# Fitting a minibinder to ribosome-binding factor A

The surface this binder covers on ribosome-binding factor A, from an unclassified Candidatus Omnitrophota bacterium, runs from one helix across neighbouring loops and strands to another helix near the end of the chain. It mixes greasy side chains with small polar ones and exposed backbone. All structures and outcomes here are computed by a predictive model, not measured.

The target, possibly one domain of the full protein: MGRIDRVNQEVKKEVSRVIFQELSDPRLSLVTITSVDVSRDLRNAKIKFSVLGEEKQIQAAQNALNSARGLIRKFVGKNVRMRYTPEINFEYDQSLASSARIDQTLQEIDDERQEDHSGNKEE

The starting binder, 63 residues long: MKTLEEVLEIVMAFVSSERQRKKVEKIFEKYRKFMEKNGLEKLPEEIEFMLLQQVENLALLDD

Backbone model:
Amino acid sequence: MGRIDRVNQEVKKEVSRVIFQELSDPRLSLVTITSVDVSRDLRNAKIKFSVLGEEKQIQAAQNALNSARGLIRKFVGKNVRMRYTPEINFEYDQSLASSARIDQTLQEIDDERQEDHSGNKEE
Amino acid sequence: MKTLEEVLEIVMAFVSSERQRKKVEKIFEKYRKFMEKNGLEKLPEEIEFMLLQQVENLALLDD
């Protein structure tokens, strides 16, 4: 296992920890980090995420991650041993089959419930 | 397809510390609430995969 692979794993672990343990934003409660790709010069990290939910939840998670980017980067720099702390960029994991199937599954469940749907739209 | 509790039982077989167990329980609590909200009794395969990734990321790799 090479040096960049270790860095990717350590960043993935720390970002996941920060989201789960340090951030209390409800928009992030169902976010899973699916991959981390730190550039070879250690200046940039592309972090892909998935989230349970429909497009609204995806966009809310994207916005929450973007807003927390600086704080997440601070934790990464503090707790992951690297010569440079990379800039962090969050992207929704568009492995389309995976994302589309999750959305489709949830939509099918909502359709089955809509026979008696009376709930208000809530976050 | 498996219930959330069936997956939990499988995962708990790999947990080796109290710290890991508490993290697994927290993760599963969040998924339980999601399933109750959406009326799911069984985990769709894709959602099970996401759950297991999160367990690996947070509980099993952390120790």
């Amino acid at each position: 296992m090479g040096r960049i692979d270790r860095v990717n794993q350590e960043v993935k672990k720390e970002v996941s920890r920060v989201i789960f343990q340090e951030l209390s934003d409800p928009r992030l409660s169902l976010v899973t980090i699916t991959s981390v790709d730190v550039s070879r010069d250690l200046r940039n990290a592309k972090i892909k995420f998935s989230v349970l939910g429909e497009e609204k939840q995806i966009q809310a998670a994207q916005n929450a991650l973007n807003s927390a980017r600086g704080l997440i980067r601070k934790f990464v720099g503090k707790n992951v041993r690297m010569r440079y702390t990379p800039e962090i960029n969050f992207e929704y994991d568009q492995s389309l089959a995976s994302s589309a199937r999750i959305d489709q599954t949830l939509q099918e469940i909502d359709d089955e419930r809509q026979e008696d749907h009376s709930g208000n739209k809530e976050e | 397809m498996k219930t959330l509790e069936e997956v939990l039982e499988i995962v708990m077989a790999f947990v080796s510390s109290e710290r890991q167990r508490k993290k697994v329980e927290k993760i599963f609590e969040k998924y339980r609430k999601f399933m109750e909200k959406n009326g799911l009794e069984k985990l769709p395969e894709e959602i099970e995969f996401m759950l297991l990734q999160q367990v690996e990321n947070l509980a099993l790799l952390d120790d």

The binder's second helix lies against target Phe20, Ser29, Leu30 and Leu52. Its third helix runs past target Ile102, Leu52, Thr32 and Ser16. Each candidate makes substitutions in the binder and is compared with the baseline, the best design so far.

Candidate 1. Lysine 37 to arginine changes a second-helix residue with no steady target contact. The model sees about the same chance of binding. It cannot place this variant confidently, so there are no new contacts to interpret, and the baseline stays.

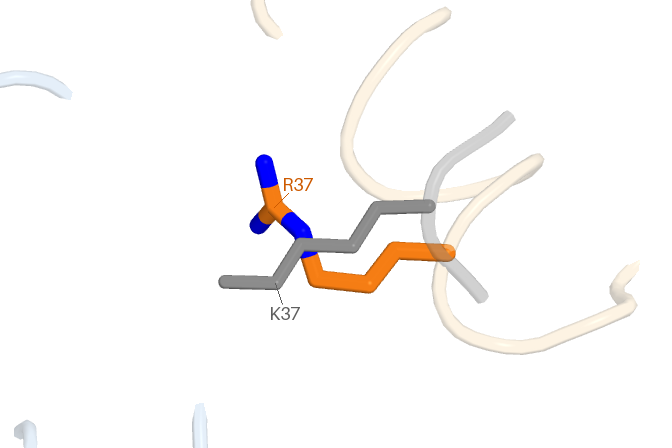
Lysine 37 to arginine, with the old side chain gray and the new one orange; target residues are blue in these close-ups, but none is near enough to appear here. In every panel, a dashed line is a polar contact in that particular model; a bond that most other predictions lack is treated as absent in the text.

Candidate 2. Lysine 26 to glycine comes with lysine 37 to aspartate. Lys26 rests against target Phe20, while Lys37 has no regular partner. The pair is predicted to bind about as well as the baseline and is not kept. Gly26 only grazes Phe20, Asp37 stays clear of the target, and binder Asn57 gains contact with target Ser16. The Lys26 contact may be dispensable, though the changes could offset each other.

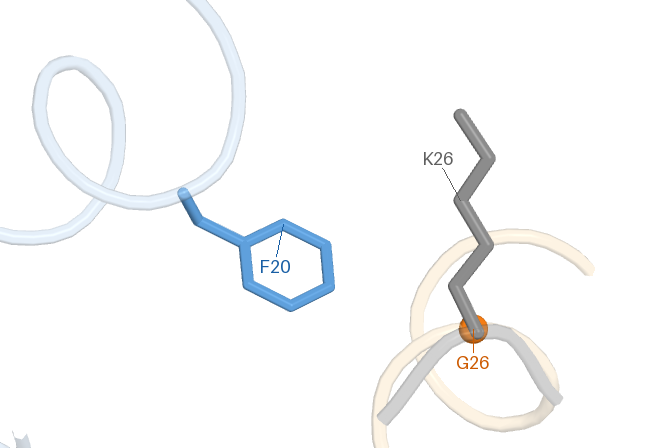
Lysine 26 to glycine, beside target Phe20.

Candidate 3. Aspartate 62 to tryptophan alters the binder's tail, where the aspartate just brushes target Lys13. The calculation has no real preference, so the aspartate stays. The large ring does settle against Lys13, and binder Asn57 meets target Ser16, but extra contact at this edge apparently adds little.

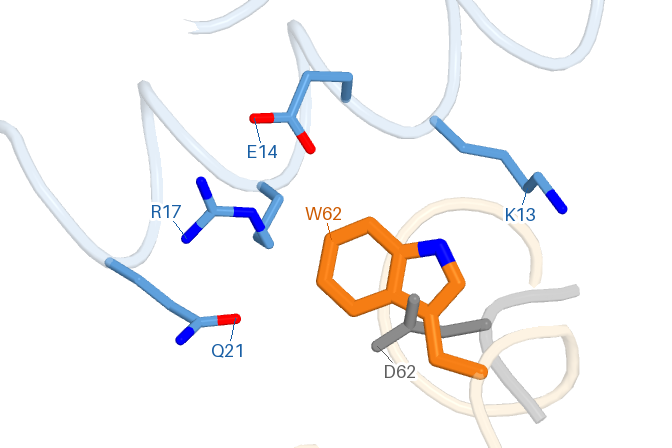
Aspartate 62 to tryptophan, with target Lys13, Glu14, Arg17 and Gln21.

Candidate 4. Glutamine 53 to asparagine and leucine 58 to phenylalanine both fall in the third helix. Gln53 lies on target Thr32, and Leu58 on target Ser16 and Phe20. This candidate is less likely to bind, by the model, and is dropped. Its placement is uncertain. Asparagine could be too short or phenylalanine too bulky, and the pair cannot tell us which.

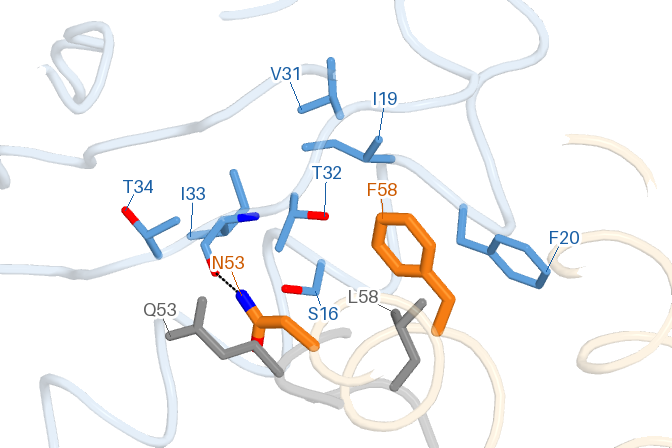
Leucine 58 to phenylalanine and glutamine 53 to asparagine, with target residues including Ser16, Phe20 and Thr32.

Candidate 5. Isoleucine 47 to valine trims a third-helix side chain that touches target Leu52. It performs on a par with the baseline in silico and is not adopted. Val47 keeps the Leu52 contact and also meets target Ile102, suggesting that this spot can spare a carbon.

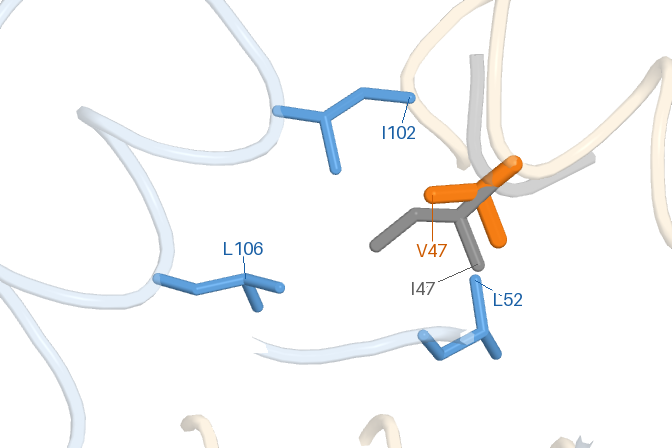
Isoleucine 47 to valine, with target Leu52, Ile102 and Leu106.

Candidate 6. Leucine 58 to alanine cuts back the side chain lying on target Ser16 and Phe20. The variant is expected to be a weaker binder, so leucine stays. No reliable pose emerges, but a lone methyl group probably covers too little of the Phe20 ring.

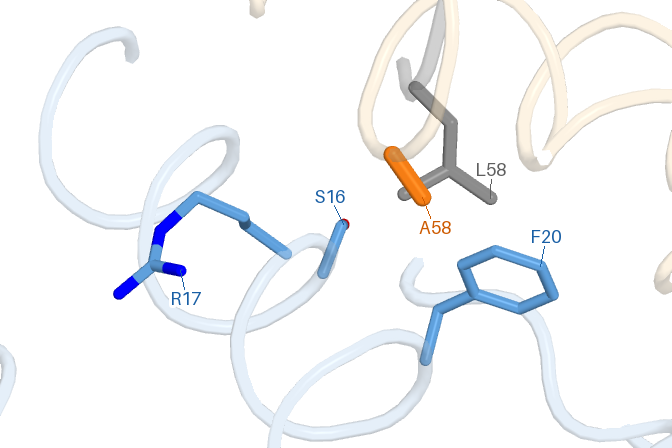
Leucine 58 to alanine, with target Ser16, Arg17 and Phe20.

Candidate 7. Leucine 58 to isoleucine puts a differently branched side chain at the same contact with target Ser16 and Phe20. Predicted binding is essentially unchanged, as is the baseline. The binder shifts position, Ile58 keeps both contacts, and binder Asn57 picks up target Ser16. Matching leucine's size and greasiness seems to be enough.

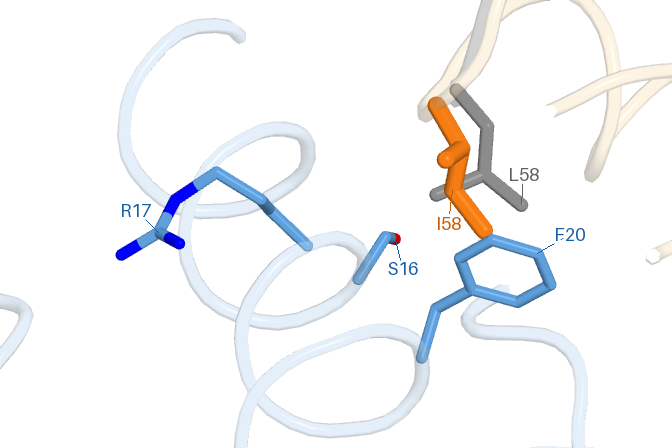
Leucine 58 to isoleucine, with target Ser16, Arg17 and Phe20.

Candidate 8. Leucine 61 to arginine adds a charge late in the third helix, where the leucine scarcely reaches target Lys13. The calculation neither favors nor disfavors it, and it is set aside. Arginine near lysine might be expected to repel, but the pose is too uncertain to show whether they meet.

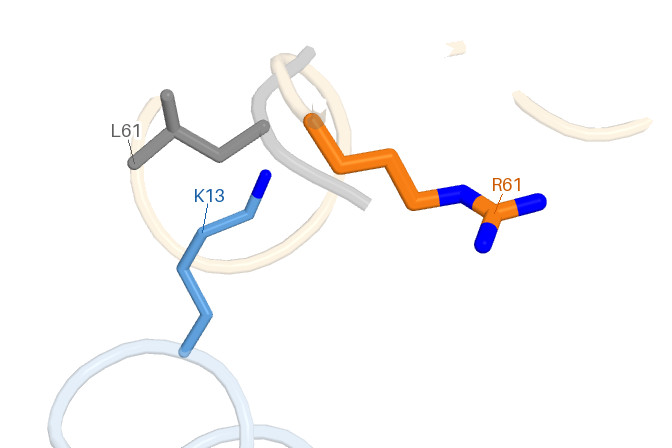
Leucine 61 to arginine, near target Lys13.

Candidate 9. Lysine 30 to phenylalanine replaces a second-helix residue that leans on target Phe20 and Ser29. The result underperforms in silico and is not kept. The model finds no dependable arrangement for it. A rigid ring with no hydrogen-bond donor may suit this partly polar spot less than a long, flexible, charged chain does.

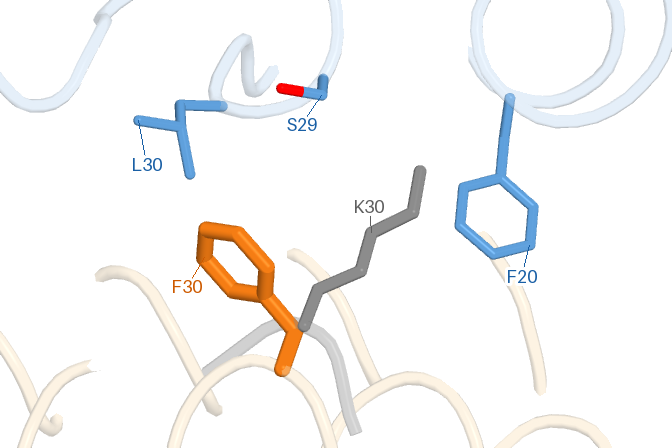
Lysine 30 to phenylalanine, with target Phe20, Ser29 and Leu30.

Candidate 10. Leucine 58 to tyrosine brings a hydroxyl-bearing ring to the contact with target Ser16 and Phe20. It is disfavored by the calculation, and leucine remains. With no trustworthy pose, the reason is an inference: alanine seems too small and tyrosine too large, while isoleucine fits. The phenylalanine candidate agrees, although it carries another substitution.

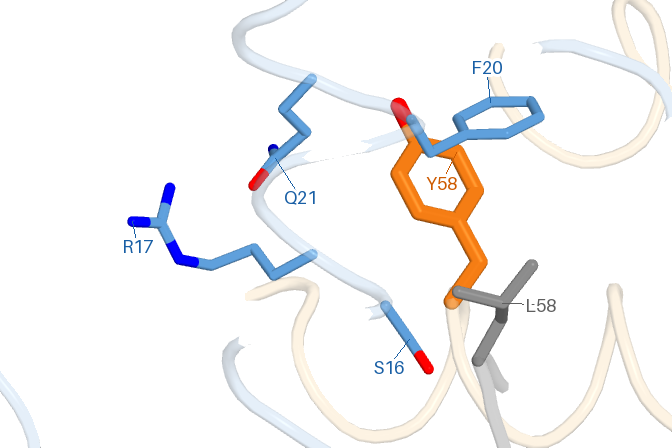
Leucine 58 to tyrosine, with target Ser16, Arg17, Phe20 and Gln21.

Candidate 11. Isoleucine 47 to glutamine puts a polar group in place of a greasy contact with target Leu52. By the model, binding is about as likely as before, and the baseline holds. This variant cannot be placed with confidence. Together with valine, it hints that position 47 is fairly tolerant.

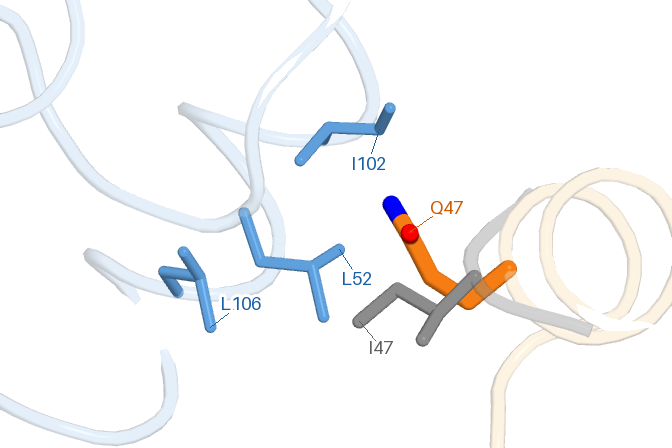
Isoleucine 47 to glutamine, laid onto the earlier design's pose, with target Leu52, Ile102 and Leu106.

Candidate 12. Phenylalanine 49 to alanine removes a ring from the third helix, at a position with no steady target contact. This candidate is predicted to bind far better and becomes the baseline. Ala49 has no lasting contact either, so the contacts do not explain the gain. Perhaps losing the ring helps the helix settle, with consequences for its neighbour, binder Met50, which lies on the target.

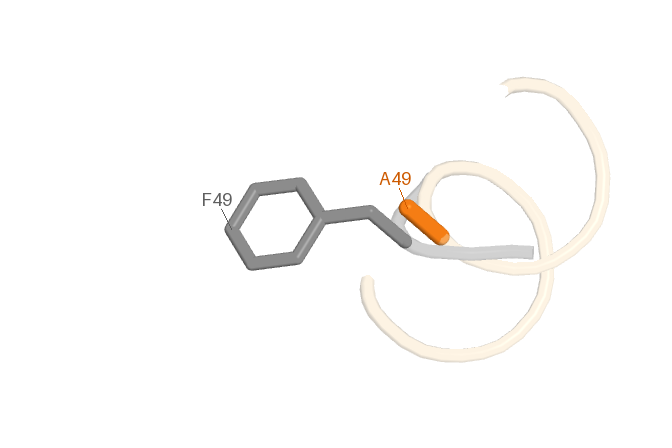
Phenylalanine 49 to alanine, with no target residue near enough to be drawn.

Candidate 13. Lysine 30 to arginine revisits a residue that, in the current baseline, only skims target Phe20, Ser29 and Leu30. The calculation favors the substitution, and it is carried forward with Ala49. Arg30 presses against Phe20 and Ser29 and forms a hydrogen bond to the Ser29 backbone, while binder Glu46 loses its salt bridge to target Arg101. Arginine's flat, donor-rich tip can both lie against a surface and bond to backbone oxygens, which probably gives it the edge over lysine and phenylalanine.

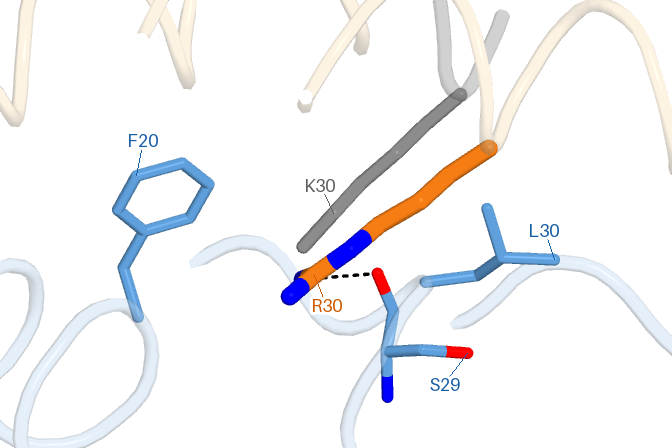
Lysine 30 to arginine, with target Phe20, Ser29 and Leu30.

Candidate 14. Phenylalanine 34 to tyrosine adds a hydroxyl to the second-helix ring that sits on target Leu30 and Leu52. It is expected to be about as strong a binder, so phenylalanine stays. Tyr34 keeps both contacts, and the backbone of binder Met50 gains a hydrogen bond to target Thr32. The shared ring is likely what matters to the leucines.

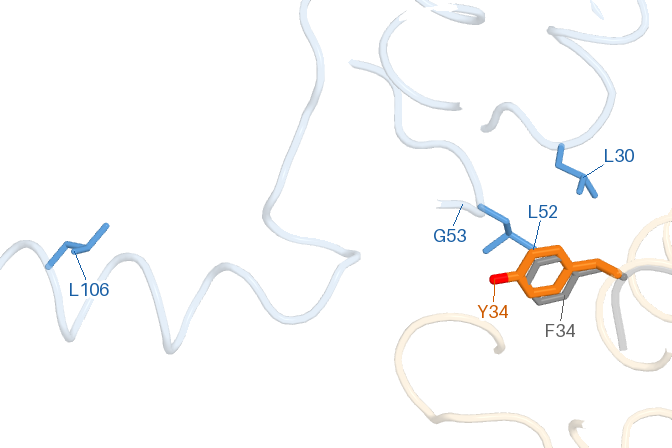
Phenylalanine 34 to tyrosine, with target Leu30, Leu52, Gly53 and Leu106.

Candidate 15. Lysine 23 to arginine is paired with phenylalanine 34 to arginine. In the baseline, Lys23 of the second helix lies on target Phe20 and hydrogen-bonds to target Gln21, while Phe34 covers target Leu30 and Leu52. The model rates this candidate far less likely to bind, and it is discarded. It has no well-defined pose. A charge against the leucines is a plausible cause, but Arg23 could contribute too.

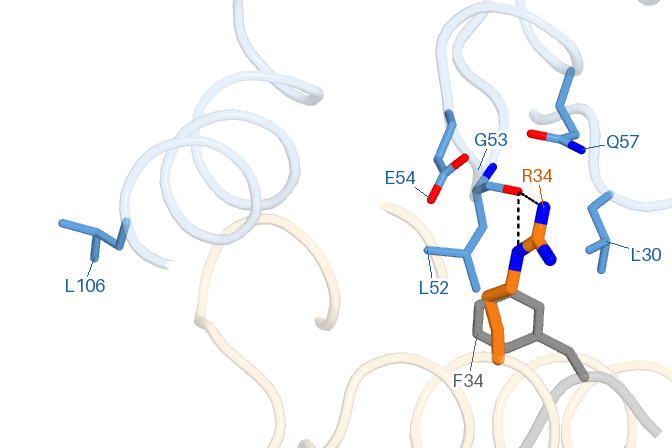
Phenylalanine 34 to arginine, with target residues including Leu30, Leu52 and Leu106.

Candidate 16. Phenylalanine 34 to aspartate comes with glutamate 45 to leucine. Phe34 rests on target Leu30 and Leu52, and Glu45, in the third helix, has no regular target partner. The pair underperforms by a wide margin in silico and is not kept. Asp34 still touches both leucines and Leu45 stays off the target, but the pose shifts. Binder Gln54 gains contact with target Thr32 and a hydrogen bond to the Val31 backbone, and binder Leu61 meets target Lys13. Meanwhile, binder Lys23 loses its bond to target Gln21, and binder Arg30 no longer packs against target Ser29. Burying a charge against leucines is probably costly, though neither charged replacement for Phe34 is tested alone.

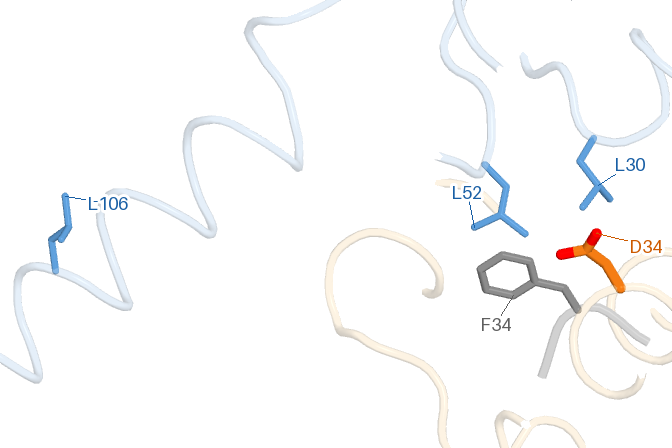
Phenylalanine 34 to aspartate, with target Leu30, Leu52 and Leu106.

Candidate 17. Methionine 1 to proline accompanies lysine 23 to methionine. Met1 has no steady target contact, while Lys23 touches target Phe20 and hydrogen-bonds to target Gln21. The combination is predicted to bind better and becomes the baseline. Pro1 stays off the target, and Met23 lies against Phe20 and Gln21 without the hydrogen bond. Binder Arg30 gains a bond to the backbone of target Phe20, and binder Gln54 touches target Thr32 and bonds to the Val31 backbone. An uncharged, flexible chain plausibly suits the Phe20 ring, but the two substitutions are never separated.

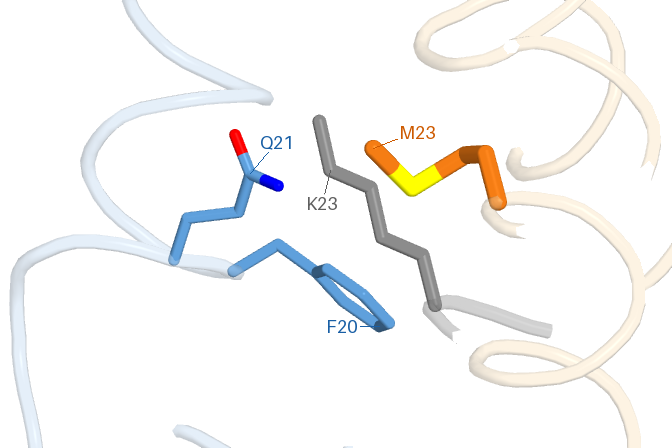
Lysine 23 to methionine, with target Phe20 and Gln21.

That last candidate is the best overall, carrying Pro1, Met23, Arg30 and Ala49. It is expected to be a far stronger binder than the starting design, and its predicted interface is confident.

The final binder: PKTLEEVLEIVMAFVSSERQRKMVEKIFERYRKFMEKNGLEKLPEEIEAMLLQQVENLALLDD

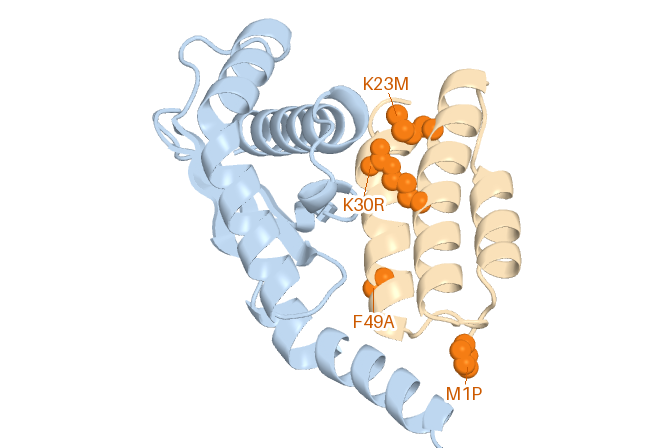
The whole final complex, with the target pale blue, the binder pale orange and the side chains that differ from the start as orange spheres.

The predictions favor a binder that covers two greasy patches on this target. One is Phe20, surrounded by binder Met23, Lys26, Ile27, Arg30 and Leu58. Position 58 does best with a medium aliphatic side chain, leucine or isoleucine, and position 30 with arginine, which reaches the target backbone at Phe20 and Ser29. Methionine at 23 is favored, at least alongside Pro1. The other patch is target Leu30 and Leu52, where binder Tyr31 and an aromatic ring at 34 cover both leucines, and Ile47 and Met50 join them on Leu52.

Between the patches, binder Gln54 and Asn57 hydrogen-bond to the strand backbone at target Val31 and Ile33, though neither is varied here. Positions 37, 47, 61 and 62 offer no predicted gain among the substitutions tried. The calculations argue against alanine or a bulky ring at 58, phenylalanine at 30 and, probably, a charge at 34. They also strongly favor alanine over phenylalanine at 49, a reminder that a residue with no steady target contact can still matter.